Designing an antibody Fv against a secretion system sorting domain

The starting design is an antibody Fv with a heavy chain (HC) and a light chain (LC). Its target is the Secretion system C-terminal sorting domain-containing protein from Bacteroidetes bacterium ADurb.Bin141, possibly just one domain of it. All structures and binding effects here are computed predictions, not measurements.

Target sequence: MTVYPNPSTGKLNILFAKPIARGTIEIQSILGEKILKQNIYNRSEMVITPENISDGIYFVKVFDGNETLCRKLIIKH

Starting design: VH: EVQLVESGGGLVQPGGSLRLSCAASEITISGYAMRWVRQAPGKGLEWVSDISTSGFTRYADSVKGRFSISRDNSKNTMYLQMSDLRAEDTAVYYCARLNVEVLYGMDVWGQGTTVTVSS VL: DIQMTQSPASLSASVGDRVTISCQASQDMEGVVNWYQHKPGRAPKLLIFDASRLHTGVPSRFSGSGSGTHFTLTISSLQPEDIATYYCLQSSSTGVTFGGGTKVEIK

Here is the predicted structure of the unmutated complex.
């Protein structure tokens, strides 16, 4: 899984290594606060622009139906 | 110079309660996430709890359900309410500021307050 | 649950020696790894953040490196004031975990 740009000013491009039939994507802050959670249905990529996201460190967590992948994300406006 | 000063430590019996305070000077805590870290005698540092600028809280499994972190930005103070205290909670308790500019590193710490839980 | 295994638990070295301390994560969770110095009777002090970035005011003899599951703190030329216990810390989606500490002494 690739997340770019990183750092980002808010818009996230998320590219999966393999298409995901059914899964979830979750973004949480480094302190554990859930920012968003969305379902994934038959996708190989996603574009997400979280509302009102502040500067900081976040984790992008993707469950592909079998395992969870995690990437560190830096938001800096 | 930025300072954090802990207070409220002392001797308490098992099952007892204490409230720790962390008062800040030279900064306002409203712009910073804050954290409690402890060190039991002869042991290393252990994360206890943190609180975000928005008031979101998180706890180590060993204290979950017994400890409650809070902040009062108008008093420039963070608190740790400890309940149902146990011998293993005996430690020096440090408060620390998390700074986004050093990627949530703890760049300012207090000198610690001692909590002793003993029969 | 991420565990951070720090080694060695203690070491003795001479002034001017190169010292290397290692910290190993039980899993790669894409966490942020920091290093702290703690002298008895004093507050801990941030040395290195995000594995390799030197905090302002920390002497340049300190450096950090690593990624994935293996991280190191290096003191290129040990000084008497570096006597302390050193801790790694990881922050990840599962929480915050310190290493067990490495006590550094002068021979």
């Amino acid at each position: 899984m690739t997340v770019y740009p990183n750092p980002s000013t808010g818009k996230l491009n998320i590219l999966f290594a393999k298409p995901i039939a059914r899964g979830t994507i979750e973004i949480q802050s480094i302190l554990g606060e859930k920012i968003l959670k969305q379902n994934i249905y038959n996708r190989s990529e996603m574009v997400i622009t979280p509302e009102n996201i502040s500067d900081g460190i976040y984790f992008v967590k993707v469950f592909d139906g079998n395992e969870t992948l995690c990437r560190k994300l830096i938001i800096k406006h | 110079e930025v300072q954090l000063v802990e207070s409220g430590g002392g001797l308490v019996q098992p099952g007892g309660s204490l409230r720790l305070s962390c008062a800040a000077s030279e900064i306002t805590i409203s712009g910073y996430a804050m954290r409690w870290v402890r060190q039991a005698p002869g042991k290393g540092l252990e994360w206890v709890s943190d609180i975000s600028t928005s008031g979101f809280t998180r706890y180590a499994d060993s204290v979950k359900g017994r400890f409650s972190i809070s902040r009062d930005n108008s008093k420039n103070t963070m608190y740790l309410q400890m309940s149902d205290l146990r011998a293993e909670d005996t430690a020096v308790y440090y408060c620390a500021r998390l700074n986004v500019e050093v990627l949530y590193g703890m760049d300012v710490w207090g000198q610690g307050t001692t909590v002793t839980v003993s029969s | 649950d991420i565990q951070m295994t720090q080694s060695p638990a203690s070491l003795s070295a001479s002034v001017g020696d190169r010292v290397t301390i290692s910290c190993q994560a039980s899993q790669d969770m894409e966490g942020v790894v920091n290093w702290y110095q703690h002298k008895p009777g004093r507050a801990p002090k941030l040395l290195i953040f995000d594995a390799s970035r030197l905090h302002t005011g920390v002497p340049s003899r300190f450096s950090g490196s690593g990624s994935g599951t293996h991280f190191t703190l290096t003191i290129s030329s040990l000084q008497p004031e570096d006597i302390a216990t050193y801790y790694c810390l990881q922050s990840s989606s599962t929480g915050v975990t310190f290493g067990g500490g490495t006590k550094v002494e002068i021979k």

Numbering is sequential along each chain, and binder residues carry HC or LC. HC Tyr104 rests against target Ile30, Leu31 and Gly56, while HC Arg58 hydrogen-bonds to the backbone of target Ile30 and Leu31. HC Phe56 covers target Leu31 to Glu33, HC Ser54 hydrogen-bonds to target Glu33, and HC Leu103 meets target Ile57. LC Val32 and LC Ser91 flank target Ile30, LC Glu30 and LC Ser93 lie against the target's strands, and LC Asp50 forms a salt bridge with target Lys72.

1. Problem: If we introduce LC Ser93Trp, should we expect the binder to improve? Solution: Yes, improvement is expected. In CDR-L3, the serine touches target Phe59 and Lys61, and its backbone hydrogen-bonds to target Gln28. Tryptophan gives up that bond but lies against all of these residues and reaches target Cys70. An aromatic ring probably covers this strand surface better than a small side chain. This mutant becomes the running best.

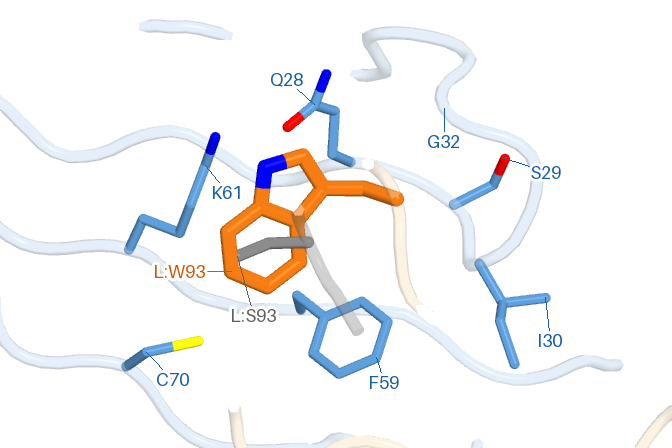
LC Ser93Trp near target Gln28, Phe59, Lys61 and Cys70, with the old side chain gray, the new one orange and target residues blue. The close-ups each come from a single predicted structure, whose polar contacts are dashed; the discussion ignores those that don't recur across predictions.

2. Problem: How would you describe the impact of HC Ser52Ala on binding? Solution: Negligible, the prediction says. Serine and alanine at this CDR-H2 position both only graze target Leu31 and Glu33, so the hydroxyl seems to contribute little. The running best keeps serine.

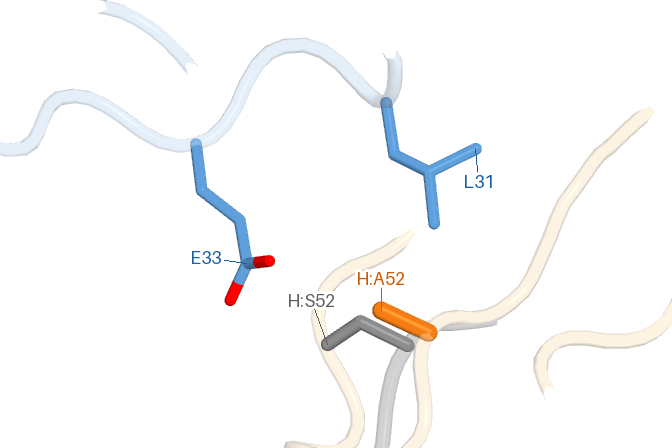
HC Ser52Ala beside target Leu31 and Glu33.

3. Problem: Assuming a mutant with HC Arg58Tyr and HC Val100Tyr were built, would it beat the running best? Solution: Probably not; it is predicted to fall far short. The CDR-H2 arginine bonds to the backbone of target Ile30 and Leu31, and the CDR-H3 valine rests on target Gly56. The mutant cannot be placed reliably on the target, so its contacts are unknown and neither tyrosine can be blamed alone. Both are dropped.

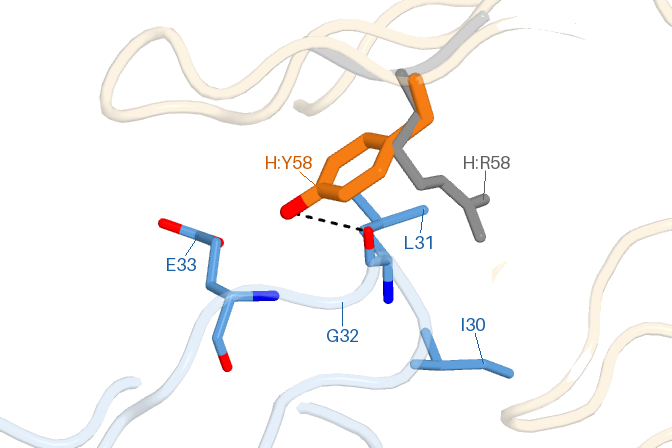
HC Arg58Tyr with target Ile30, Leu31, Gly32 and Glu33.

4. Problem: Is HC Arg58Leu affinity-enhancing, affinity-reducing or affinity-neutral? Solution: Affinity-reducing, as modelled. Leucine's side chain cannot hydrogen-bond to the backbone of target Ile30 and Leu31, and it only brushes the latter. Losing arginine's reach and polar tip may explain the decline, which comes even though LC Glu30 gains a salt bridge to target Arg71 and a hydrogen bond to the backbone of target Lys72. Arginine stays.

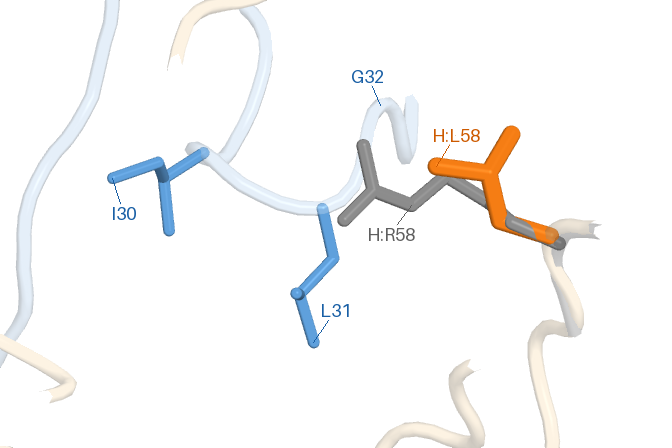
HC Arg58Leu beside target Ile30, Leu31 and Gly32.

5. Problem: How do HC Val100Ile and LC Trp93Tyr together change affinity? Solution: They are predicted to raise it. Isoleucine, a carbon larger than valine, keeps target Gly56 and extends to target Asp55. Tyrosine retains aromatic packing against target Gln28, Phe59 and Lys61 but not Cys70, and LC Val32 loses touch with target Ile57. Either substitution could supply the gain, and both enter the running best.

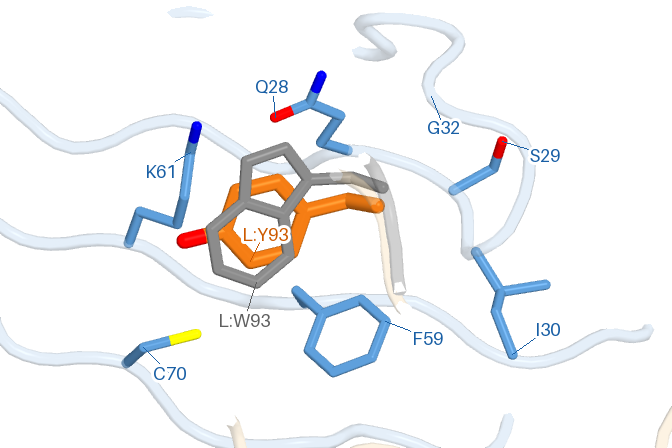
LC Trp93Tyr near target Gln28, Phe59, Lys61 and Cys70.

6. Problem: Is a mutant with HC Ser54Asn and LC Ser92Tyr expected to keep, gain or lose binding? Solution: It is expected to lose a great deal. In CDR-H2, asparagine trades serine's hydrogen bond to target Glu33 for a glancing contact. In CDR-L3, tyrosine skims target Ile30 and Phe59 much as serine does, while HC Phe56 gains contact with target Leu31. These modest shifts do not explain so large a drop. Neither substitution is kept.

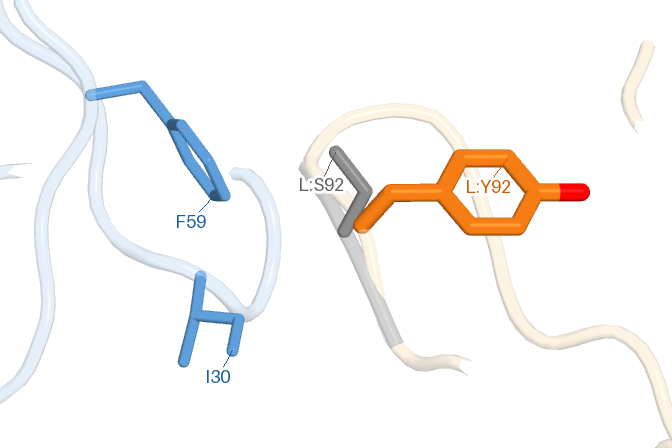
LC Ser92Tyr beside target Ile30 and Phe59.

7. Problem: If we introduce LC Ser91Lys and LC Ser92Met, should we expect improvement? Solution: No, expect a steep decline. Like the serines they replace, lysine lies against target Ile30 and methionine hardly reaches target Ile30 and Phe59. Elsewhere, HC Arg58 loses its bond to target Ile30, HC Ile100 leaves target Asp55, and HC Tyr104 leaves target Gly56. Added bulk or charge in CDR-L3 may shift how the heavy chain sits. Both serines stay.

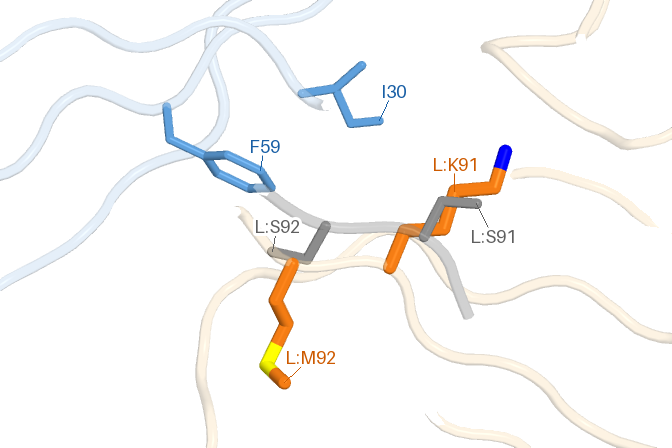
LC Ser91Lys and LC Ser92Met beside target Ile30 and Phe59.

8. Problem: How would you describe the impact of HC Ser54Asp with HC Leu103Met on binding? Solution: Positive, by prediction. Aspartate gives up the hydrogen bond to target Glu33 and finds no lasting partner on the target. Methionine in CDR-H3 rests on target Ile57 as leucine does, and HC Asp50 gains contact with target Leu31. The flexible methionine may fit more comfortably, though this pair alone cannot assign credit. Both join the running best.

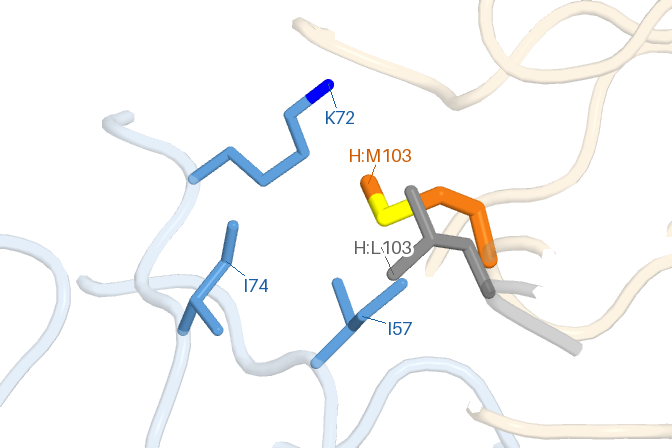
HC Leu103Met near target Ile57, Lys72 and Ile74.

9. Problem: Would a mutant with HC Phe56Thr and LC Gly31Lys beat the running best? Solution: Probably not; its computed binding is far weaker. The CDR-H2 phenylalanine covers target Gly32 and Glu33, whereas threonine holds no stable contact. In CDR-L1, glycine grazes target Phe59 and Lys72, and lysine only the latter. HC Asp50, LC Ser91 and LC Tyr93 lose packing, although HC Arg58 and HC Met103 gain some, and HC Asp54 comes close to the similarly charged target Glu33. The missing ring and charge repulsion may both contribute. Neither substitution is kept.

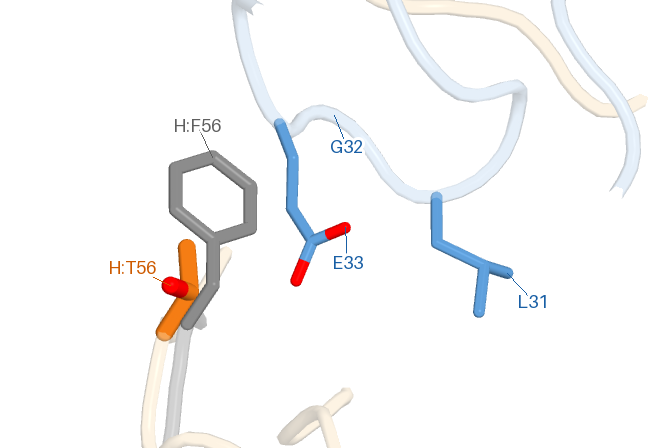
HC Phe56Thr beside target Leu31, Gly32 and Glu33.

10. Problem: Is HC Met103Tyr affinity-enhancing, affinity-reducing or affinity-neutral? Solution: Affinity-neutral, as computed. Tyrosine keeps methionine's contact with target Ile57 and adds target Ile74. This hydrophobic patch seems to have room for a ring without rewarding the extra contact. Methionine stays.

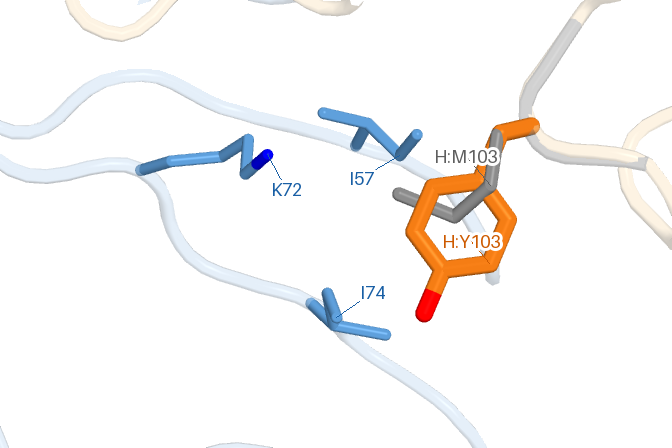
HC Met103Tyr near target Ile57, Lys72 and Ile74.

11. Problem: How do LC Ser92His and LC Tyr93Leu change affinity? Solution: They are predicted to lower it. Histidine keeps only serine's faint contact with target Phe59. Leucine still meets target Phe59 and Lys61, but a backbone hydrogen bond replaces the ring's packing against target Gln28. HC Asp50 also leaves target Leu31, and HC Tyr104 leaves target Gly56. This fits a preference for an aromatic at LC 93, though histidine may be responsible too. The running best is unchanged.

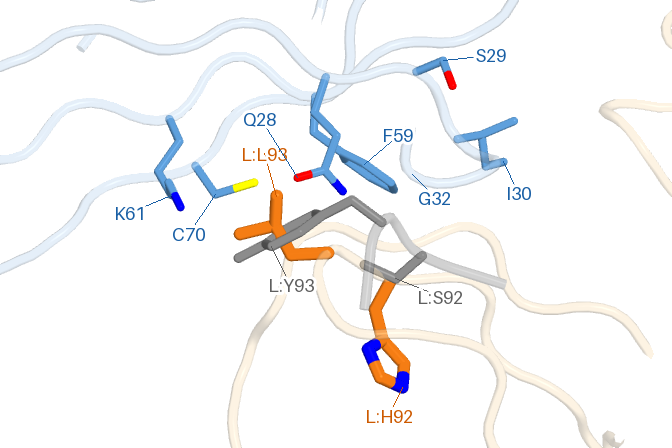
LC Ser92His and LC Tyr93Leu near target Gln28, Ile30, Phe59 and Lys61.

12. Problem: Is the HC Asp50Asn mutant expected to keep, gain or lose binding? Solution: It is expected to keep it. Either CDR-H2 side chain lies against target Leu31, so the charge appears dispensable. HC Arg58 loses its bonds to the target backbone and moves its packing from target Leu31 to Gly32. Meanwhile LC Glu30 bonds to the backbone of target Lys72 and LC Val32 regains target Ile57. These gains may compensate, or the arginine's value may go beyond those particular bonds. Aspartate stays.

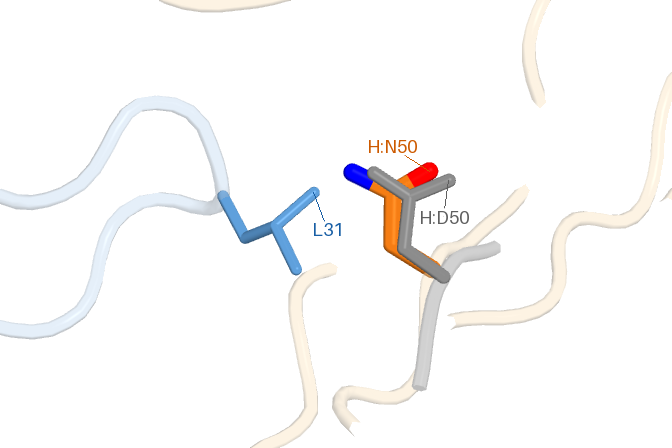
HC Asp50Asn beside target Leu31.

13. Problem: If we introduce HC Ser52Met and HC Ile100His, should we expect improvement? Solution: No, expect a large decline. The serine only brushes target Leu31, while the isoleucine sits against target Asp55 and Gly56. No dependable arrangement of the mutant complex emerges, so contacts cannot show whether the longer methionine, the polar histidine or both are at fault. Both are discarded.

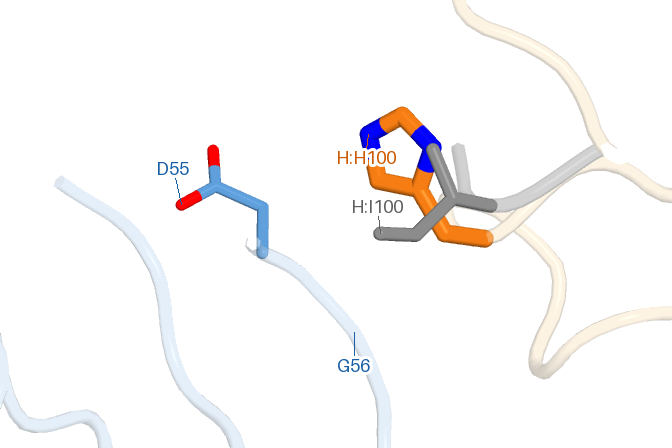
HC Ile100His with target Asp55 and Gly56.

14. Problem: How would you describe the impact of HC Asp54Ser on binding? Solution: Negligible, in the model. Aspartate has no lasting target contact, the restored serine only grazes target Glu33, and HC Asp50 slips off target Leu31. Because this reversal undoes half of mutant 8 at no clear cost, HC Leu103Met probably accounts for that earlier gain. The running best keeps aspartate.

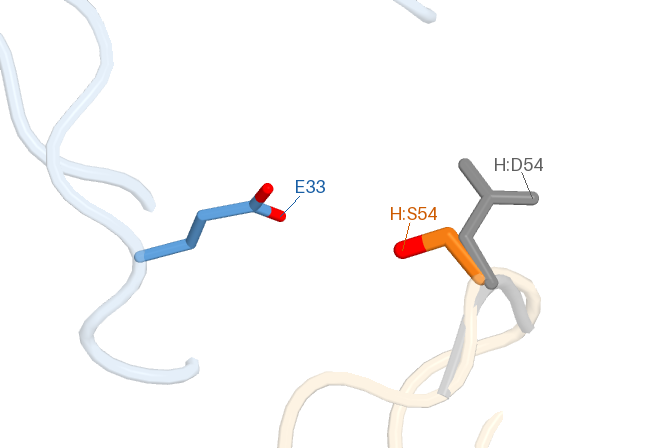
HC Asp54Ser beside target Glu33.

15. Problem: Would a mutant with HC Arg35Tyr and LC Val32Ala beat the running best? Solution: Probably not; it is predicted to fall far behind. The CDR-H1 arginine scarcely meets target Leu31, while the CDR-L1 valine presses against target Ile30. Alanine might leave a gap and tyrosine might crowd its neighbours, but the mutant's placement is too uncertain to confirm either idea. Neither is adopted.

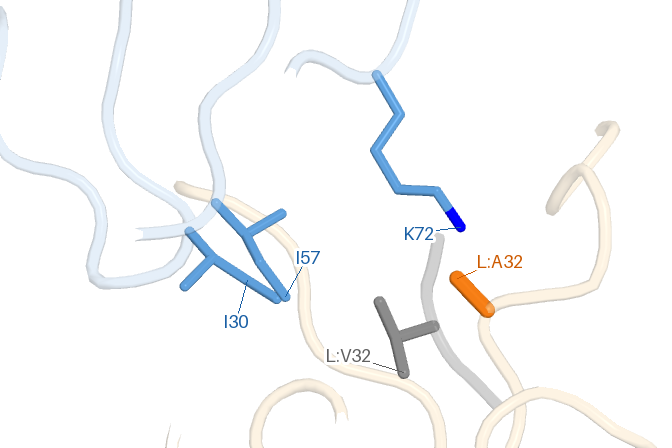
LC Val32Ala, laid onto the earlier design's pose, near target Ile30, Ile57 and Lys72.

The overall best is mutant 8, which differs from the start by HC Ser54Asp, HC Val100Ile, HC Leu103Met and LC Ser93Tyr. It is predicted to bind far better than the starting design, with moderate confidence in the modelled interface.

Final design: VH: EVQLVESGGGLVQPGGSLRLSCAASEITISGYAMRWVRQAPGKGLEWVSDISTDGFTRYADSVKGRFSISRDNSKNTMYLQMSDLRAEDTAVYYCARLNIEVMYGMDVWGQGTTVTVSS VL: DIQMTQSPASLSASVGDRVTISCQASQDMEGVVNWYQHKPGRAPKLLIFDASRLHTGVPSRFSGSGSGTHFTLTISSLQPEDIATYYCLQSSYTGVTFGGGTKVEIK

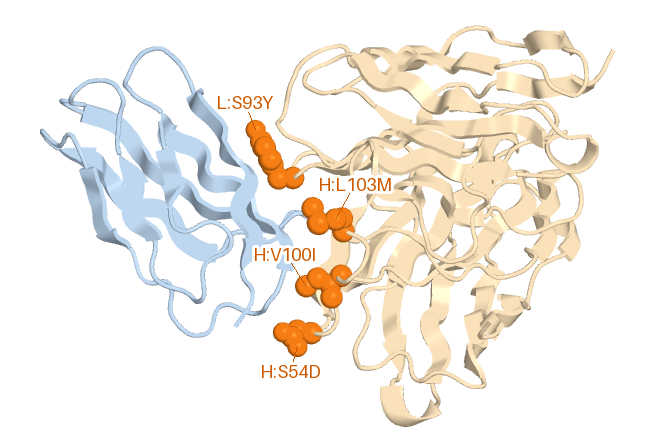
The whole final complex, with the target pale blue, the binder pale orange and side chains that differ from the start as orange spheres.

The predictions favor a binder that surrounds the target loop from Ile30 to Glu33 and covers the neighbouring strands. HC Phe56, HC Arg58, HC Tyr104, LC Val32 and LC Ser91 hold that loop, while LC Asp50 pairs with target Lys72. Of these, only HC Arg58 is tested alone, and its long polar side chain is preferred to leucine. The models also favor an aromatic at LC 93 over target Gln28, Phe59 and Lys61, a branched aliphatic at HC 100 beside target Asp55 and Gly56, and methionine or tyrosine at HC 103 against target Ile57.

Some small changes appear tolerated: asparagine at HC 50, alanine at HC 52, and serine or aspartate at HC 54. The predictions discourage larger residues at LC 91 and LC 92, rings at HC 100, and smaller residues at HC 56 or LC 32, although each of these warnings rests on paired substitutions.